Side-chain changes in a minibinder against an Azospirillaceae cell wall hydrolase

The target was a cell wall hydrolase from Azospirillaceae, possibly just one domain of it: MSRPCLVPDTAPPAPPPRAIGSDPADELARSIWATAAALGVRAMEALAAMAVNRARLLGVSPGHVARDGELFACRLPFHPLHGAMMQSTSHNPTFAMALRIVRRAMNPAPGQPDPSRGATCFHASGDLPAWVAAASPVAEISGILFYVMQPESQQ

The starting binder was: MSEFERERERSFREVEEKSRDLDRMMRELAERGLLPEWLFEYYLLALDYADYLYEIRDIPEQFRANVDFFRKAHAWIKRQYERIIAAAEQ

Backbone model:
């Protein structure tokens, strides 16, 4: 039985209206949830770190990485989890966990280890993308293989 | 480096520092079973806006307004955290 907590003493500050785009953390949490919530927290943490690394490499927001359907197949309209991904909210506990994981990856503590070991790409172990032939994975977590690659080269 | 670019660097460093402070507070409350859902949800909103700063980093008026929001959000969250801690220690 939980104890009632204090209520807020004042209304929280209201954010200014957003001038552009969707929330990058929400976008990335959706892609990661659909990709790896069934695989567990470790897999979600590694994917979040990988996505942040890729965003940094490309000079774009993590939200742009999250929407890339060549990277996250769940963004393609006919993917089996596309609908569930688009409809998830923080009322779903595993989505709330994915969002928390993504926020930590976007705002890591100094010196925190990178669970993806610097990766900028991934694939599931059952897939064999053409670019894999010339690369060795830097990590494997819950059936996901992680690589350090330039996005355009896809070796 | 321009005057705004220096301001932006300082602001990102401040936001990073305050984000770590918020994370510490949230972890402490969660470990003690004291973290209300309304506080956690607002904390997530504040972090969403910290990340949004990257997207508007080249729009000075919007960047500054959102840094100001984040400062206020951090102060408000910290005040709620202190209230919760004080109540638990009575």
């Amino acid at each position: 039985m939980s104890r009632p907590c204090l209520v807020p003493d004042t209304a929280p500050p209201a954010p200014p209206p957003r001038a552009i785009g969707s929330d990058p953390a929400d976008e990335l949490a959706r892609s990661i949830w659909a990709t790896a919530a069934a695989l567990g927290v470790r897999a979600m943490e590694a994917l979040a770190a990988m996505a942040v690394n890729r965003a940094r490499l490309l000079g774009v927001s993590p939200g742009h990485v999250a929407r890339d359907g060549e990277l996250f197949a769940c963004r393609l309209p006919f993917h089996p989890l596309h609908g569930a991904m688009m409809q998830s909210t923080s009322h779903n506990p595993t989505f709330a966990m994915a969002l928390r994981i993504v926020r930590r990856a976007m705002n890591p503590a100094p010196g925190q280890p990178d669970p993806s070991r610097g990766a900028t790409c991934f694939h599931a172990s059952g897939d064999l993308p053409a670019w894999v032939a010339a690369a060795s994975p830097v990590a494997e977590i819950s059936g996901i293989l992680f690589y350090v690659m330039q996005p355009e080269s896809q070796q | 480096m321009s005057e705004f670019e220096r301001e932006r660097e300082r602001s990102f460093r401040e936001v990073e520092e305050k984000s770590r402070d918020l994370d510490r507070m949230m972890r402490e409350l969660a470990e003690r079973g004291l973290l209300p859902e309304w506080l956690f949800e607002y904390y997530l909103l504040a972090l969403d806006y910290a990340d949004y700063l990257y997207e508007i980093r080249d729009i000075p008026e919007q960047f500054r307004a959102n840094v100001d929001f984040f400062r206020k959000a951090h102060a408000w969250i910290k005040r709620q955290y202190e209230r919760i801690i004080a109540a638990a220690e009575q």

Every structure and binding change here came from a computer model judging predicted interfaces, and none was measured.

The first variant combined F40I and F69L. F40, in the binder's helix 2, had no consistent target contact, while F69, in helix 3, lay against target P13, A14, P15 and P16. Basically, the pair pushed predicted binding sharply downward. No reliable bound arrangement emerged. Aromatic rings stack well against prolines, so leucine may have been a poor substitute, though F40I could have contributed.

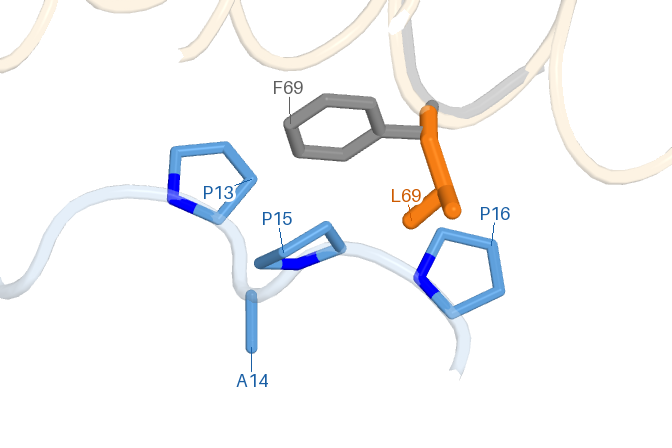
F69L overlaid on the parent pose near target P13 to P16, with the old side chain gray, the new one orange and target residues blue. Only one of the repeated predictions is pictured each time, with dashes for its possible hydrogen bonds; the discussion ignores those that don't recur across predictions.

Next came L34H, in a binder loop, and Y54E, in helix 2. Neither old residue touched the target consistently. When these went into the binder, predicted affinity held about level. The binder shifted, but neither new side chain found a partner, which probably explains the indifference. The starting design remained the parent sequence.

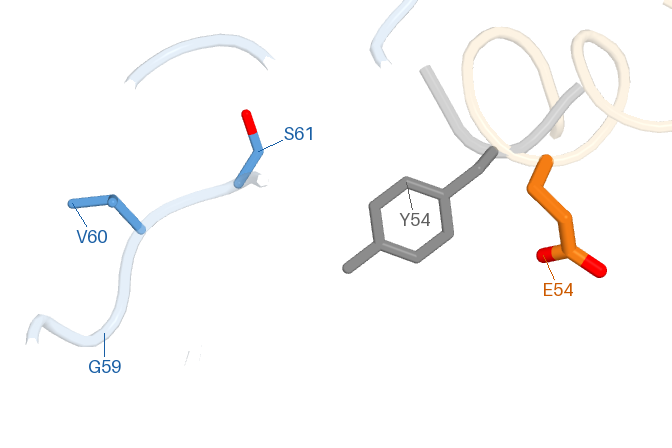
Y54E with target G59, V60 and S61.

L44E changed a helix 2 residue with no regular contact, and F69S replaced the ring lying along target P13 to P16. With the parent sequence as the baseline, they greatly lowered predicted affinity. The binder could not be placed with confidence. Serine offers little surface to prolines, and a second setback involving F69 suggested that its ring mattered, although it was never changed alone.

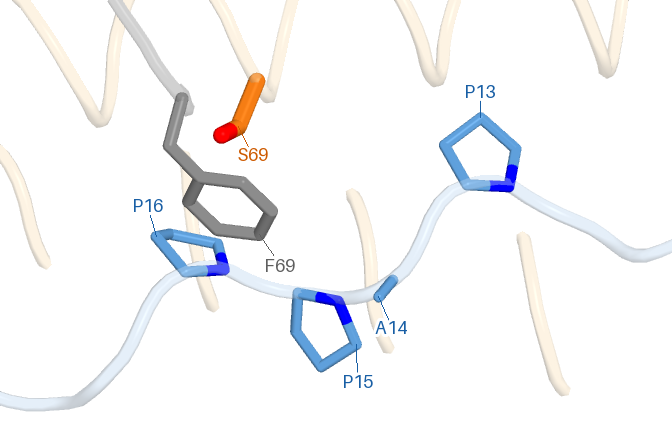
F69S overlaid on the parent pose, with target P13 to P16.

F40L was paired with Y42D, both in helix 2. F40 had no partner, whereas Y42 rested against target P12 and P13 and hydrogen-bonded to the P13 backbone. This variant's predicted affinity decreased. The binder moved, L40 remained unengaged, and D42 kept only the P12 contact. Aspartate was probably too short and polar to cover both prolines.

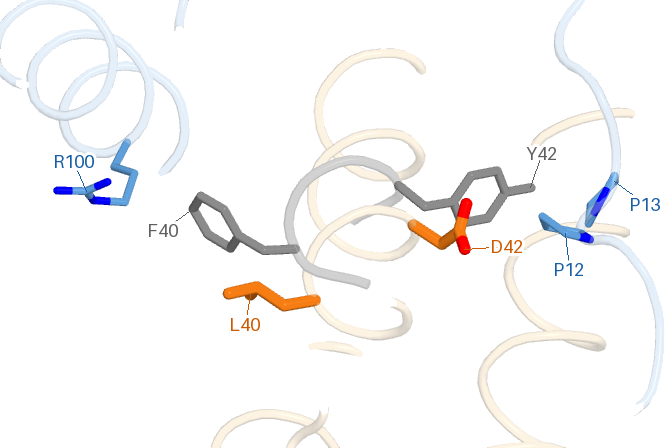
Y42D and F40L with target P12, P13 and R100.

Another variant took Y42 off those prolines with Y42D and added R20E, at a helix 1 position then without a target partner. Basically, this drove modelled binding far downward. No dependable complex was predicted. Losing the tyrosine was a likely cause, but the steeper fall than with F40L suggested that the accompanying change mattered too.

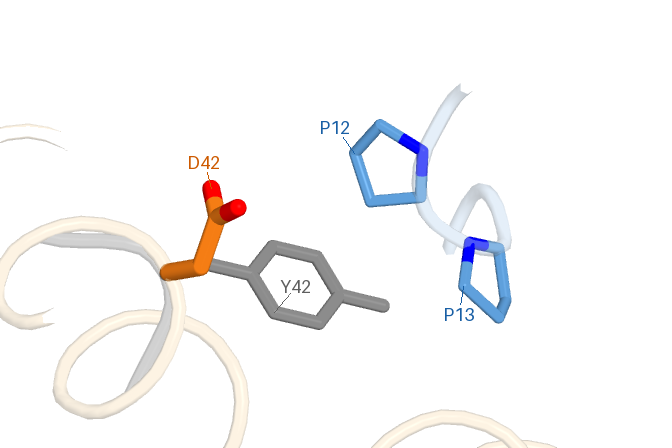
Y42D overlaid on the parent pose, with target P12 and P13.

D51N and E55R replaced two helix 2 acids, neither in steady contact with the target. With both in the binder, predicted affinity rose. In a shifted pose, N51 hydrogen-bonded to the target R75 backbone, and R55 formed salt bridges with target D26 and E27, despite nearby target R30. Helix 1 also joined in, with binder E16 and R20 against target F78 and binder S19 against target P77. Trading two negative charges for a neutral and a positive one plausibly suited this acidic patch, though the credit could not be divided. This variant became the parent sequence.

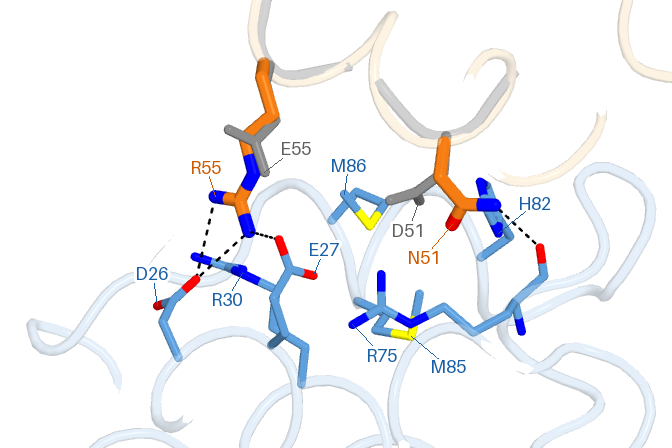
E55R and D51N, with the old binder overlaid on the new pose, near target D26, E27, R30, R75, H82, M85 and M86.

R79L and Q80D were in helix 3. R79 had a salt bridge to target D9 and a hydrogen bond to target T10, and Q80 hydrogen-bonded to D9. Relative to the new parent sequence, the pair lowered predicted affinity steeply. No trustworthy placement was found. Leucine cannot make arginine's polar bonds and aspartate would repel D9, so both changes probably worked against the same site.

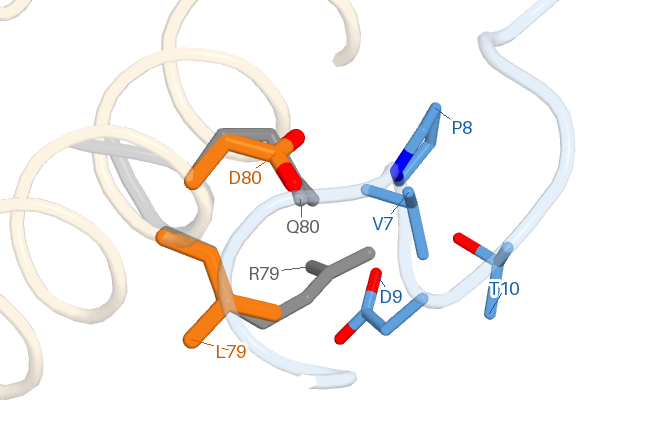
Q80D and R79L overlaid on the parent pose, with target V7, P8, D9 and T10.

Y42Q replaced the tyrosine on target P12 and P13, while L47M changed a helix 2 leucine touching target P77. The variant's computed affinity decreased. M47 still reached P77, but Q42 kept only P12, losing P13 and its backbone hydrogen bond. Around target P16, binder Y49 gained a contact and binder N66 lost one. Since glutamine fell short just as aspartate had, the missing ring seemed the likelier cause.

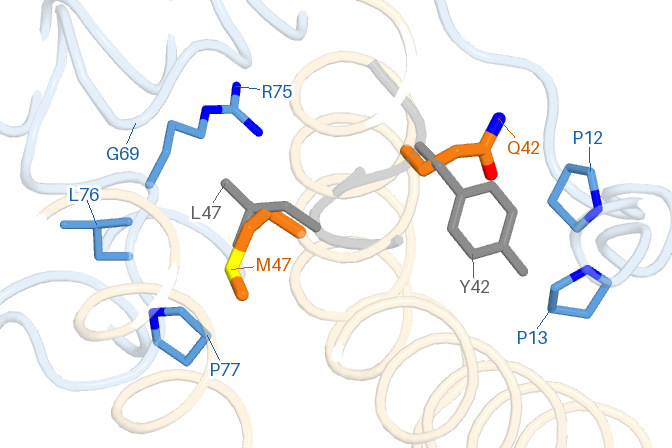
Y42Q and L47M with target P12, P13, G69, R75, L76 and P77.

E16L altered a helix 1 residue resting on target F78, and R55P replaced the arginine bridging to target D26 and E27. Basically, they pushed predicted binding a long way down. Neither new residue held a contact. The binder shifted, helix 1 lost its contacts with target P77 and F78, and binder D48 ended up near the like-charged target D23. Besides removing the salt bridges, proline probably distorted helix 2, since it lacks the backbone NH that a helix uses.

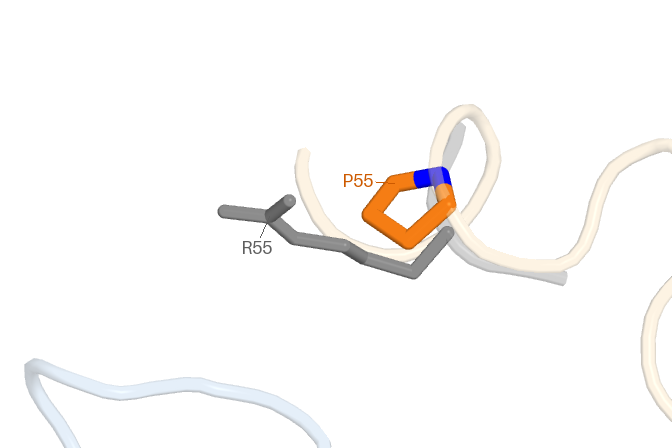
R55P, with the old binder overlaid on the new pose and no target residue near enough to draw.

E16D and R20D changed two helix 1 residues that both leaned on target F78. When they went into the binder, predicted affinity fell. D16 only grazed target Q87, D20 had no partner, and binder S19 left target P77, among other rearrangements. Glutamate and arginine have carbon stretches that can lie against an aromatic ring, and aspartate was probably too short to do the same.

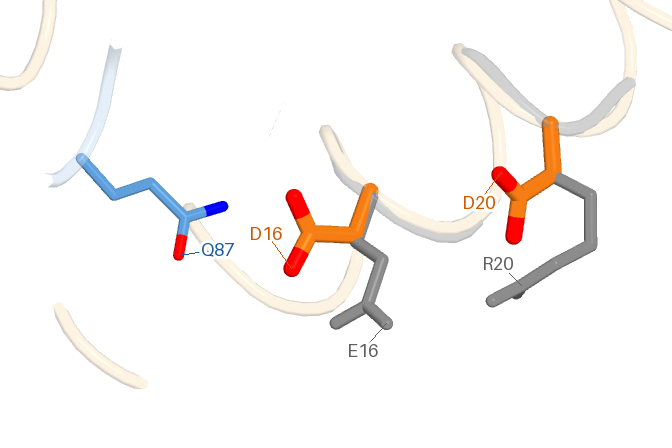
E16D and R20D, with the old binder overlaid on the new pose, near target Q87.

D23E came with Y52F. Binder D23, in helix 1, touched target F78 and sat near the like-charged target E70. Y52, in helix 2, lay against target R18 and I20 and hydrogen-bonded to the backbone of target A19 and I20. Against the parent sequence, these changes lowered modelled affinity. F52 stayed on that stretch without the hydrogen bonds, while the pose moved and helix 1, including E23, lost its hold on target P77 and F78. The tyrosine hydroxyl may have helped position the binder, but D23E could equally have dislodged helix 1.

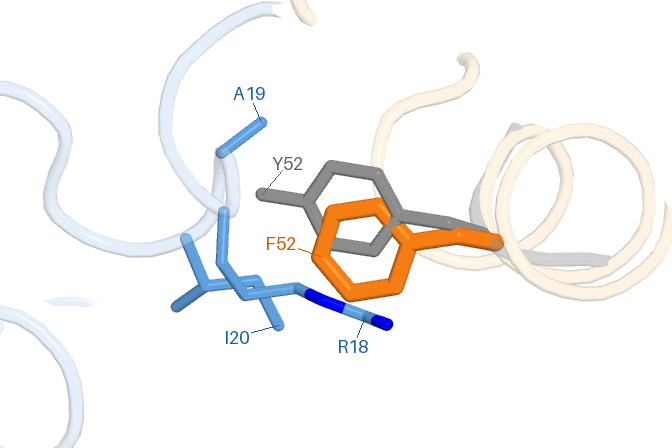
Y52F, with the old binder overlaid on the new pose, near target R18, A19 and I20.

Y42A and Y49A trimmed two helix 2 tyrosines. Y42 covered target P12 and P13, while Y49 met target P15 and R18 and hydrogen-bonded to the target P16 backbone. This variant's predicted affinity decreased greatly. A42 had no regular contact, A49 just brushed R18, and helix 1 lost contacts too. Methyl groups likely could not replace either the broad rings or their hydrogen bonds along this proline-rich strand.

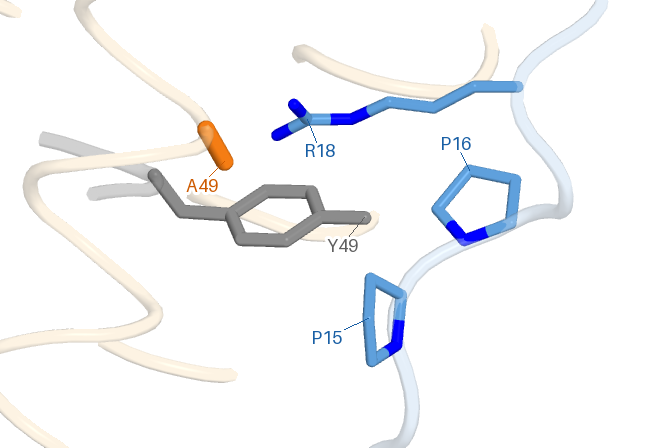
Y49A with target P15, P16 and R18.

E16W and R79F put aromatics in place of the glutamate on target F78 and the arginine bonded to target D9 and T10. Basically, the pair sent computed binding sharply downward. W16 only skimmed target P77 and G83, and F79 hardly reached D9. Bulk apparently did not make up for lost polar bonds at position 79, and tryptophan did not take over the F78 contact.

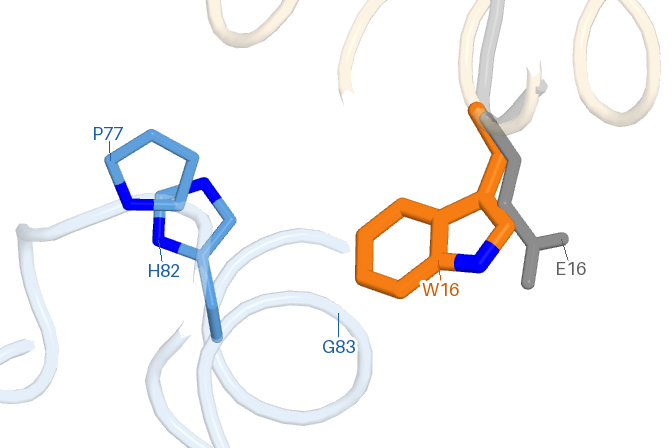
E16W, with the old binder overlaid on the new pose, near target P77, H82 and G83.

L47I and N51P changed the leucine on target P77 and the asparagine bonded to the target R75 backbone. Once they were in the binder, predicted affinity dropped. Neither new residue kept a contact, the binder moved, and its E16, S19 and R20 came off target P77 and F78. Proline and the beta-branched isoleucine both favor helices less than what they replaced, so a disturbed helix 2 was a reasonable guess.

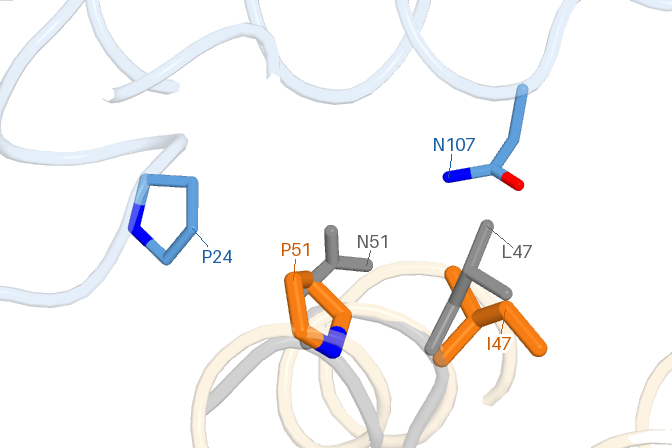
N51P and L47I, with the old binder overlaid on the new pose, near target P24 and N107.

N51E replaced the same asparagine, alongside R83K in helix 3. R83 had touched target C5, formed a salt bridge with target D9 and hydrogen-bonded to the target V7 backbone. Taking the parent sequence as the baseline, they lowered predicted affinity. E51 gained a salt bridge to target R75 and contact with target M86, but lost the backbone hydrogen bond and sat near target E27. K83 kept only the D9 interactions. Repulsion from E27 or lysine's more limited bonding may have outweighed the new salt bridge.

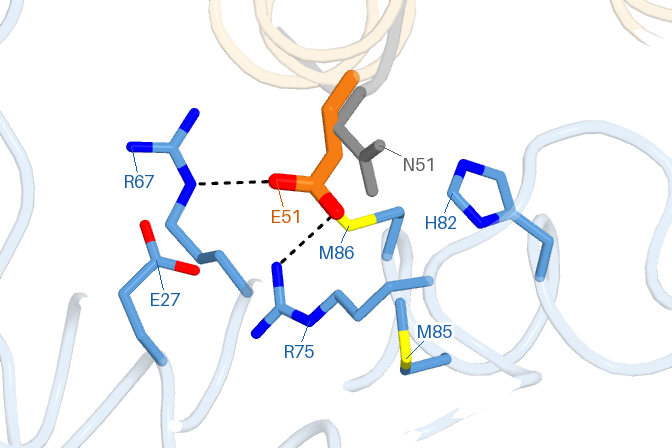
N51E with target E27, R67, R75, H82, M85 and M86.

S19E changed the helix 1 serine touching target P77, and Y49P replaced the tyrosine beside target P15, P16 and R18. The variant's predicted affinity decreased substantially. E19 found no partner, P49 only grazed P15, and helix 1 came away from target F78. Proline probably cost the ring contacts while straining helix 2, although glutamate may also have fit poorly against P77.

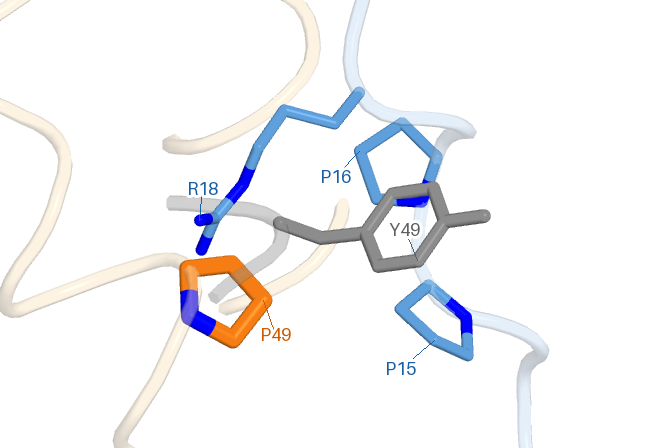
Y49P with target P15, P16 and R18.

F40D and L45I were both in helix 2, where F40 now rested against target E70 and L45 against target P15. Basically, they pushed predicted binding strongly upward. D40 sat near the like-charged E70, and I45 only brushed P15. Binder L44 gained contact with E70 and binder Y49 with target P16, while binder L47 left target P77 and binder D48 lost a backbone hydrogen bond with target R18. These contacts did not explain the gain, and neither change was tested alone. Both were kept.

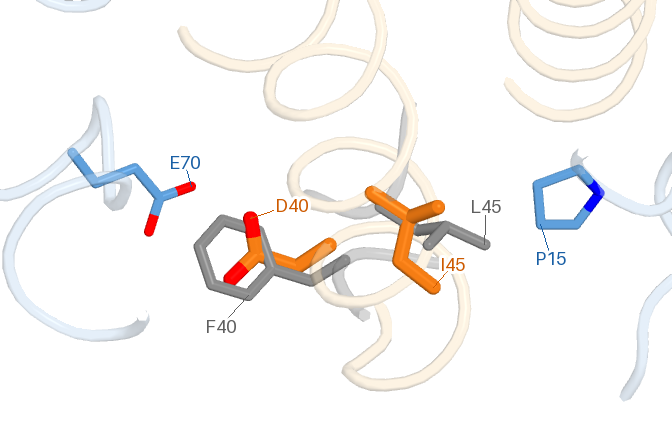
F40D and L45I with target P15 and E70.

The best design overall carried F40D, L45I, D51N and E55R, and was predicted to bind far better than the start, with a confidently modelled interface: MSEFERERERSFREVEEKSRDLDRMMRELAERGLLPEWLDEYYLIALDYANYLYRIRDIPEQFRANVDFFRKAHAWIKRQYERIIAAAEQ

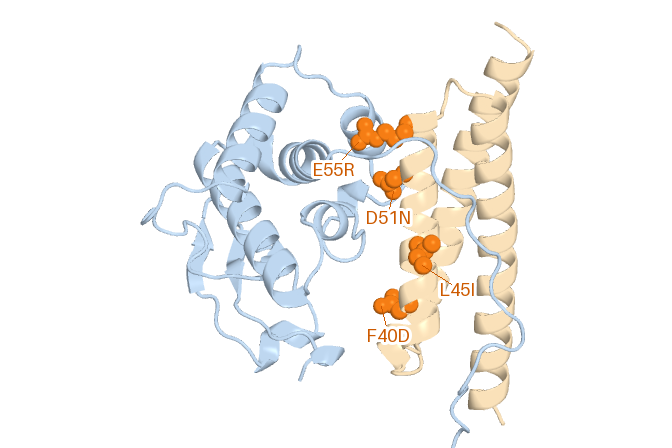
The whole final complex, with the target pale blue, the binder pale orange and side chains that differ from the start as orange spheres.

The predictions favored aromatic residues along the target's proline-rich strand. Binder Y42, Y49 and F69 covered target P12 to P16, and Y52 continued along target R18 to I20, with the tyrosines adding hydrogen bonds to the backbone. Binder W38 and W76 covered the stretch from target V7 to P13, but were never varied. Target D9 appeared to want positive charge and hydrogen-bond donors, supplied by binder R79, Q80 and R83.

Across the neighboring surface, the predictions favored a neutral hydrogen-bonding asparagine at binder position 51 for target R75, and arginine at 55 for target D26 and E27. In the best design, binder D48 also paired with target R18 and R67, and the once idle Y54 lay against target H82, G83, M86 and Q87. Helix 1 did best with its original E16, S19, R20 and D23 against target P77 and F78. D40 with I45 was favored as a pair, for unclear reasons.

The things to avoid, going by these paired changes and their predicted effects, were replacing the rings on the proline strand, putting proline in helix 2, shortening the side chains on target F78, and facing target D9 with hydrophobic or acidic residues, or target E27 with an acid.